Replacements in a nanobody directed at Deferribacter NusB

A tyrosine on one helix of NusB, a transcription antitermination protein from Deferribacter, marks the site this nanobody covers, with an aspartate, a lysine and two phenylalanines nearby. All structures and outcomes here come from a structure prediction model, not from measurement, and real binding may differ.

Target sequence: MKLKSIAREKAFKMLYQAEMTNFKPDRLIKQFWELDEEKNEKVKLLANKLFRLVIDKKGYADDIISKYLKEGWTFERLTETVKNTLRLGIAELFNTETPVYAILDEYTTLAKKYEDEKAASFVNGVLEKIRKDFNIERG

Starting nanobody: QVQLQESGGGLVQPGGSLRLSCAASGTSLSDLFVGWYRQAPGKERELVASISPNGNTFYAESVEGRFTISRDNVKNTLYLQMNSLKPEDTAMYYCRDIPSGSWGQGTQVTVSS

The predicted pose of the binder on its target:
Amino acid sequence: MKLKSIAREKAFKMLYQAEMTNFKPDRLIKQFWELDEEKNEKVKLLANKLFRLVIDKKGYADDIISKYLKEGWTFERLTETVKNTLRLGIAELFNTETPVYAILDEYTTLAKKYEDEKAASFVNGVLEKIRKDFNIERG
Amino acid sequence: QVQLQESGGGLVQPGGSLRLSCAASGTSLSDLFVGWYRQAPGKERELVASISPNGNTFYAESVEGRFTISRDNVKNTLYLQMNSLKPEDTAMYYCRDIPSGSWGQGTQVTVSS
């Protein structure tokens, strides 16, 4: 498993824990690694960067997600898996040089792993529409 | 259908400032996801800054700290304040209602000594 894929999955788990606690980011990061078995420091640094990027840009990302939901859907009805894969995908689309195809593939794969094919299809569709509408074409 | 008209471009020396305007009609800017894009010769259009309906903003790394996006809901106008301008900021600048995909005519910004 590649270092970046592992780091993305760790950041995804950190986001779930952030929702379940009121910890400030520094405390949550410290507690997460105390309980996790990861030994690769590059993975930890990458995961921490992704987690902080999402937290720093959460309001903007959540506004985008809310705009791109199908009629009749509300942000609050999305599962934590769908919310957090979309938040990470948006954070990488807007704030990194990661190729678009890699971003969509990684977060679609996480949505499938932690939920199901319907969640994966939904995450892929929403990220692709965001990518297209915001004219993000690297890759 | 929203209609957008850019203005405020021009020729400016490095280190100078410009303020771009984007007048909107047909709907309220407060309901829109709007932003500024730019296109330098031979390059693709890139997002420079955007503002959500709730007022959350995004800035490209190349302009963060130098450019400020804002809107005036009374005048229904989007602004881009551009400070500390560099030659690499030379481009055609467009405002856009991002979900609709519509582009305006653009306003040219040229930064030259």

Numbering runs sequentially along each chain and follows no antibody scheme. In the starting model, the nanobody's CDR2 lies along the target helix bearing Tyr60 and Asp63. Binder Ser50 hydrogen-bonds to Tyr60, while binder Ser52, Asn54 and Asn56 hydrogen-bond to Asp63. Phe33 of CDR1 spans that helix and target Phe134. Framework Tyr37 and CDR3 Arg96 bond to the target backbone at Phe134 and Asp133, respectively, and framework Leu47 rests against target Phe94. Each candidate carries replacements in the nanobody and is compared with the parent, the best design at that point.

1. With Phe58His in CDR2, the modelled interface improves. The phenylalanine lies against target Tyr60 and Phe94, and the histidine keeps the same partners. A smaller, more polar ring may suit this spot while still offering a flat face to the target's aromatics, although the contacts alone do not explain the gain. This candidate becomes the parent.

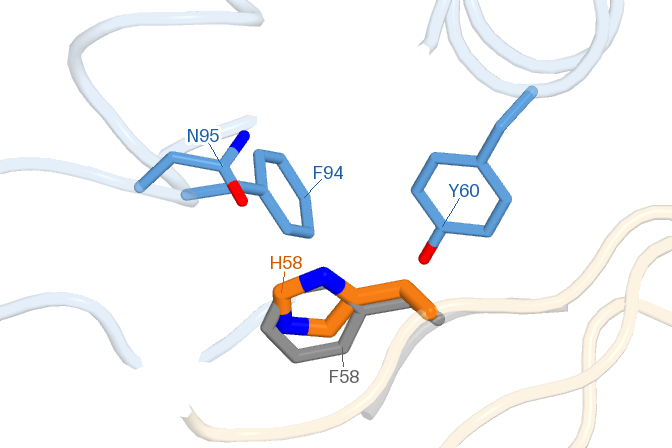
Phe58His beside target Tyr60, Phe94 and Asn95, with the old side chain in gray, the new one in orange and target residues in blue. In every panel, a dashed line is a polar contact in that particular model; a bond that most other predictions lack is treated as absent in the text.

2. Phe33His in CDR1 is predicted to be severely damaging. The parent's phenylalanine touches target Tyr60, Asp63, Ile64, Lys67 and Phe134, whereas the histidine candidate cannot be placed on the target with confidence. The exchange that helps at position 58 probably fails here because a polar ring is a poor partner for the hydrophobic surface of Ile64 and Phe134. The parent keeps Phe33.

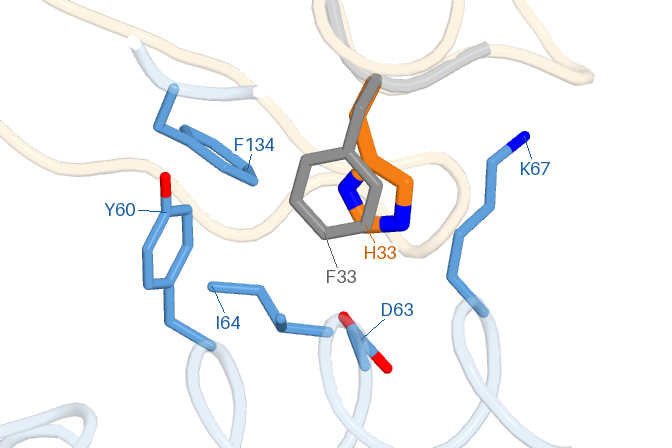
Phe33His laid onto the parent's pose, among target Tyr60, Asp63, Ile64, Lys67 and Phe134.

3. The candidate with Ile98Tyr in CDR3 ranks far worse. Isoleucine makes a compact nonpolar contact with target Phe134, and with tyrosine no reliable complex emerges. The long, rigid phenol side chain may not fit the space beside that ring. The replacement is dropped.

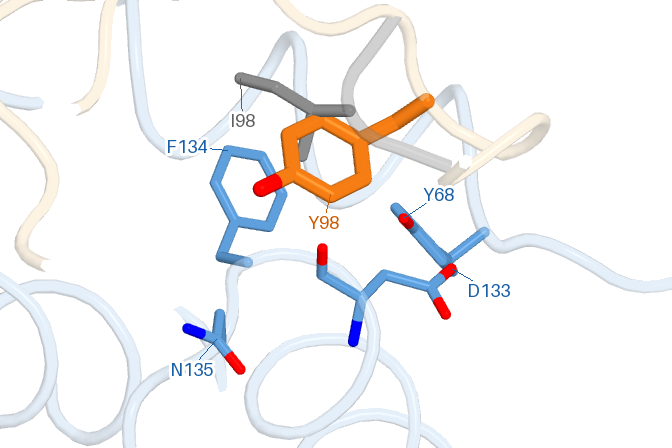
Ile98Tyr superimposed on the parent's pose, near target Tyr68, Asp133, Phe134 and Asn135.

4. Thr57Glu in CDR2 reduces predicted binding. Both threonine and glutamate only graze target Tyr60, so direct contacts do not account for the loss. Possibly the β-branched threonine supports the local backbone, or the added negative charge is unwelcome near a helix that carries target Asp63. Thr57 stays.

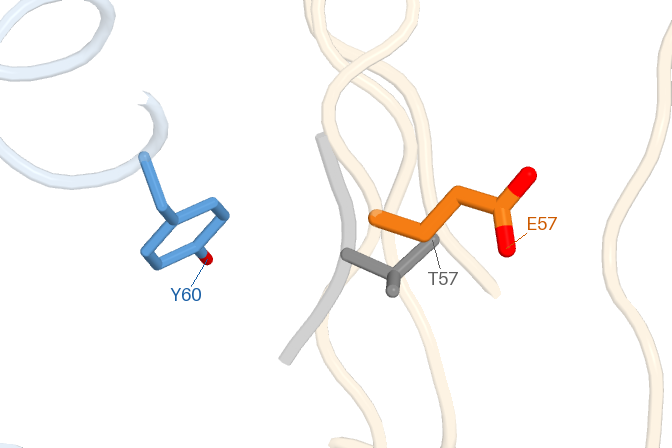
Thr57Glu next to target Tyr60.

5. Asn56Tyr in CDR2 is predicted to be advantageous. The asparagine sits against target Gly59 and Tyr60 and hydrogen-bonds to Asp63. The tyrosine gives up that bond and lies across Gly59, Tyr60 and Asp63. Glycine leaves an open patch on a helix surface, and covering it with a flat ring plausibly repays the lost bond. Tyr56 joins His58 in the new parent.

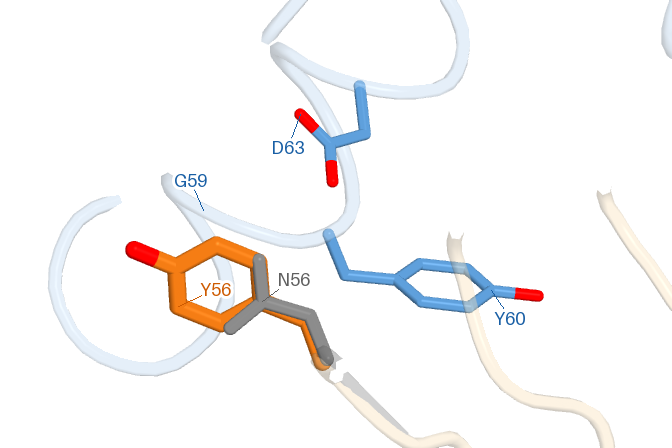
Asn56Tyr with target Gly59, Tyr60 and Asp63.

6. When Phe33Trp in CDR1 is combined with Ser50Gly and Thr57Ile in CDR2, the modelled interface deteriorates sharply. In the current parent, Phe33 meets target Tyr60, Asp63, Ile64 and Phe134, while Ser50 hydrogen-bonds to Tyr60 and Thr57 brushes it. The candidate has no trustworthy bound arrangement. Tryptophan may crowd the site, and glycine lacks serine's hydroxyl, but the effects cannot be separated. None of the three is kept.

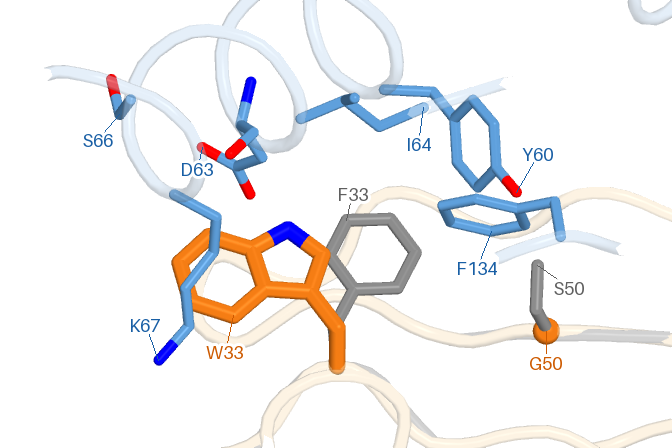
Phe33Trp and Ser50Gly overlaid on the parent's pose, with target Tyr60, Asp63, Ile64, Ser66, Lys67 and Phe134.

7. With Tyr56Leu in CDR2, predicted binding is greatly reduced. The tyrosine covers target Gly59, Tyr60 and Asp63, and with leucine the nanobody's position becomes uncertain. Since asparagine also supports a complex here, hydrophobicity alone seems not to be what this spot needs. Asparagine and tyrosine both offer a planar group with a polar edge, which branched, nonpolar leucine lacks. Tyr56 remains.

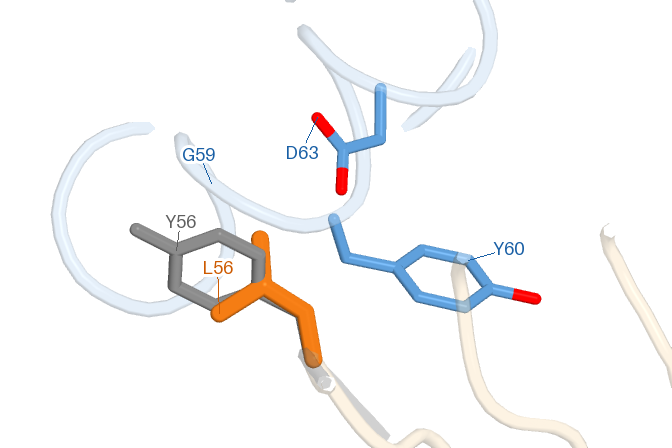
Tyr56Leu set onto the parent's pose, beside target Gly59, Tyr60 and Asp63.

8. Ile98Asp in CDR3 ranks far worse than the parent. The isoleucine now touches target Asp133 as well as Phe134, while the aspartate candidate yields no dependable placement. A carboxylate here would probably face a like charge and be shielded from water by the phenyl ring, both of which are costly. The parent is retained.

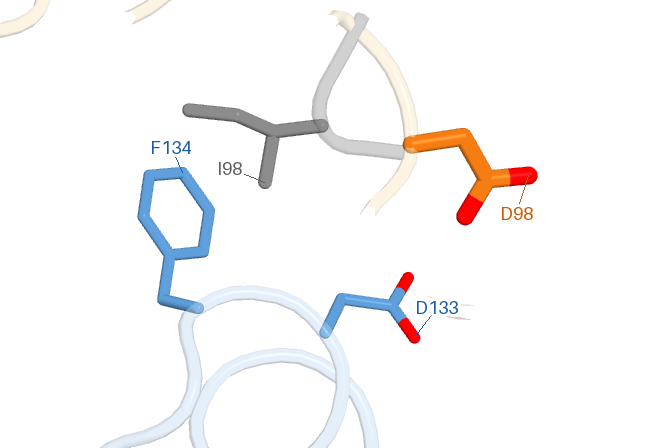
Ile98Asp laid onto the parent's pose, next to target Asp133 and Phe134.

9. Phe33Ile in CDR1, together with Ile98Val and Pro99Thr in CDR3, improves predicted binding. At position 33, isoleucine keeps contact with target Ile64 and Phe134, loses Tyr60 and Asp63, and picks up Lys67. Val98 preserves the contacts with target Asp133 and Phe134. The parent's Pro99 rests on target Tyr68, whereas Thr99 only skims Tyr68 and Asp133. Elsewhere, binder Pro53 gains a contact with Lys67. Smaller hydrophobic side chains may let the loops settle more comfortably, but no single replacement can take the credit. All three pass into the new parent.

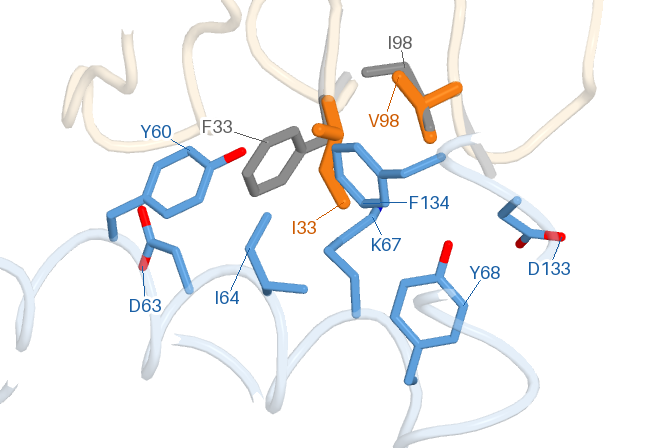
Phe33Ile and Ile98Val among target Tyr60, Asp63, Ile64, Lys67, Tyr68, Asp133 and Phe134.

10. The combination of Ile33Glu, Tyr56His and Thr99Asn, one in each CDR, is predicted to be highly damaging. No credible complex forms in the model, so only the parent's contacts offer clues. Glutamate at 33 would bring a charge against target Ile64 and Phe134, a cost that nearby Lys67 may not offset. Histidine at 56 would cover less of the helix around target Gly59, and position 99 has little contact to lose. The cause is unresolved, and the parent stands.

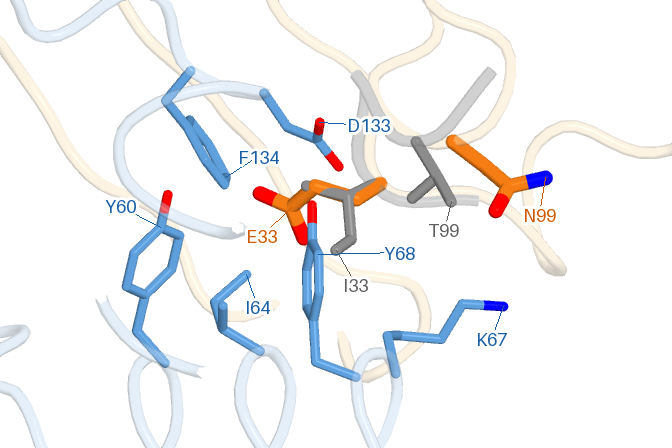
Ile33Glu and Thr99Asn superimposed on the parent's pose, with target Tyr60, Ile64, Lys67, Tyr68, Asp133 and Phe134.

11. With Ser50Phe and Ser52Asn in CDR2 and Arg96Ser in CDR3, the modelled interface deteriorates severely. Each original residue makes a hydrogen bond to the target: Ser50 to Tyr60, Ser52 to Asp63, and Arg96 to the backbone of Asp133. The candidate cannot be positioned reliably. Lost bonds and the bulk of phenylalanine are both plausible causes, though their shares are unknown. These replacements are discarded.

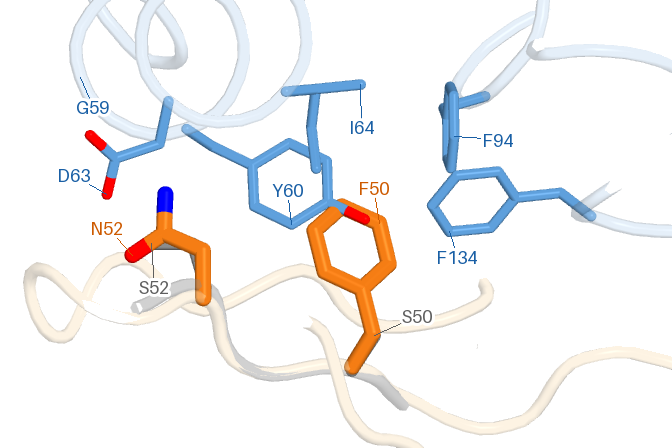
Ser50Phe and Ser52Asn overlaid on the parent's pose, near target Gly59, Tyr60, Asp63, Ile64, Phe94 and Phe134.

12. Ser50Ile alone, in CDR2, strongly reduces predicted binding. Serine hydrogen-bonds to target Tyr60, and with isoleucine the model finds no convincing way to seat the nanobody. This isolates position 50 as sensitive. It probably needs the hydroxyl, the small size or both, a reading consistent with the earlier candidates containing glycine or phenylalanine here. Ser50 is kept.

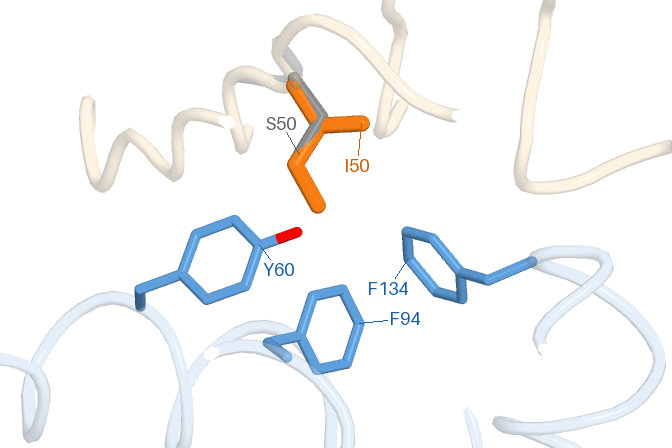
Ser50Ile set onto the parent's pose, beside target Tyr60, Phe94 and Phe134.

13. A candidate carrying Asp31Trp and Ile33Trp in CDR1 and Tyr56His in CDR2 ranks far worse. In the parent, Asp31 has a backbone hydrogen bond with target Lys67, Ile33 sits against Ile64, Lys67 and Phe134, and Tyr56 covers the patch around Gly59. The new complex is too uncertain to read. Two indole rings may overfill the space under CDR1. Trp33 and His56 each appear in an earlier low-ranking candidate, but neither is tested alone. The parent does not change.

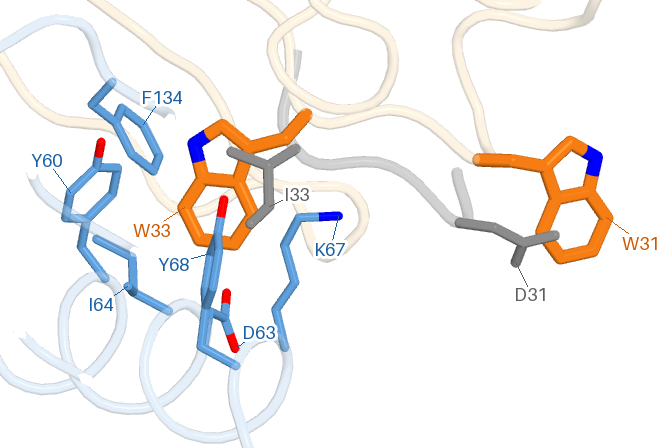
Ile33Trp and Asp31Trp with target Tyr60, Asp63, Ile64, Lys67, Tyr68 and Phe134.

14. Ser52Thr in CDR2 is predicted to be tolerated, ranking about level with the parent. Threonine keeps serine's hydrogen bond and close contact with target Asp63 and also reaches Tyr60, while binder Pro53 loses its contact with target Lys67. The shared hydroxyl seems to preserve what matters, and the gain and loss may cancel. The parent keeps Ser52.

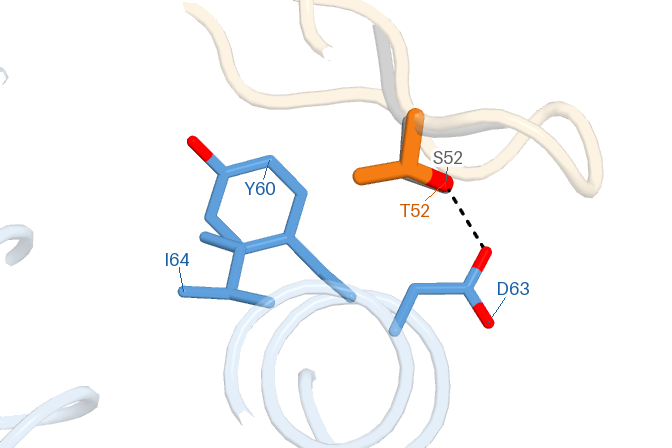
Ser52Thr beside target Tyr60, Asp63 and Ile64.

15. With Asn54Gly and Tyr56Asp in CDR2 and Val98Ile in CDR3, predicted binding is reduced. Gly54 retains the backbone hydrogen bond with target Asp63 but loses the asparagine's side-chain bond and packing. Asp56 still touches target Gly59 and Tyr60, yet brings its negative charge close to Asp63. Ile98 meets target Asp133 and Phe134 as valine does, and binder Ser52 gains a contact with Tyr60. Poorer chemistry around Asp63 is the likeliest explanation, though no replacement is isolated. None is carried forward.

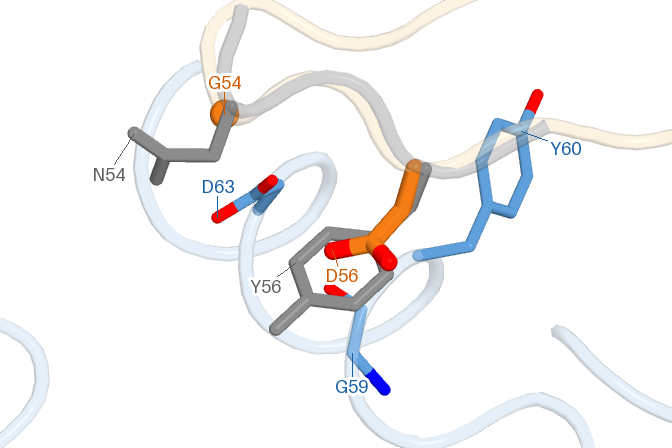
Tyr56Asp and Asn54Gly near target Gly59, Tyr60 and Asp63.

The best design overall is candidate 9, which differs from the start by Phe33Ile, Asn56Tyr, Phe58His, Ile98Val and Pro99Thr. It ranks far better than the starting nanobody, and its interface is predicted with confidence.

Final sequence: QVQLQESGGGLVQPGGSLRLSCAASGTSLSDLIVGWYRQAPGKERELVASISPNGYTHYAESVEGRFTISRDNVKNTLYLQMNSLKPEDTAMYYCRDVTSGSWGQGTQVTVSS

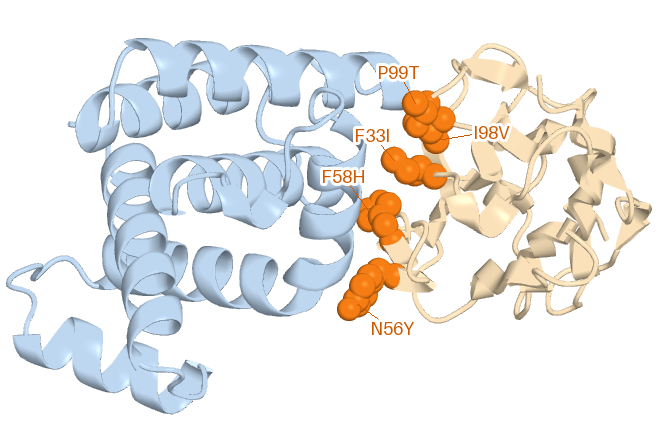
The whole final complex, with the target in pale blue, the nanobody in pale orange and the side chains that differ from the start as orange spheres.

Around target Tyr60, the predictions favor flat rings with some polarity: binder Tyr56 over target Gly59, and binder His58 against Tyr60 and Phe94, with a small serine at position 50 supplying a hydrogen bond. Target Asp63 appears best served by neutral hydrogen-bond donors, namely serine or threonine at binder position 52 and asparagine at 54. The hydrophobic surface around target Ile64 and Phe134 suits compact nonpolar side chains, with binder Ile33 and Val98 part of the best-ranked combination. Binder Tyr37, Leu47 and Arg96 hold the same contacts in the starting and final models, and Asp31 and Pro53 engage target Lys67, although none of these is tested individually.

The predictions most clearly disfavor histidine at binder position 33, isoleucine at 50, leucine at 56, and tyrosine or aspartate at 98, with a smaller penalty for glutamate at 57. Less directly, the combined replacements argue against extra bulk or charge at 33 and against an acidic side chain next to target Asp63.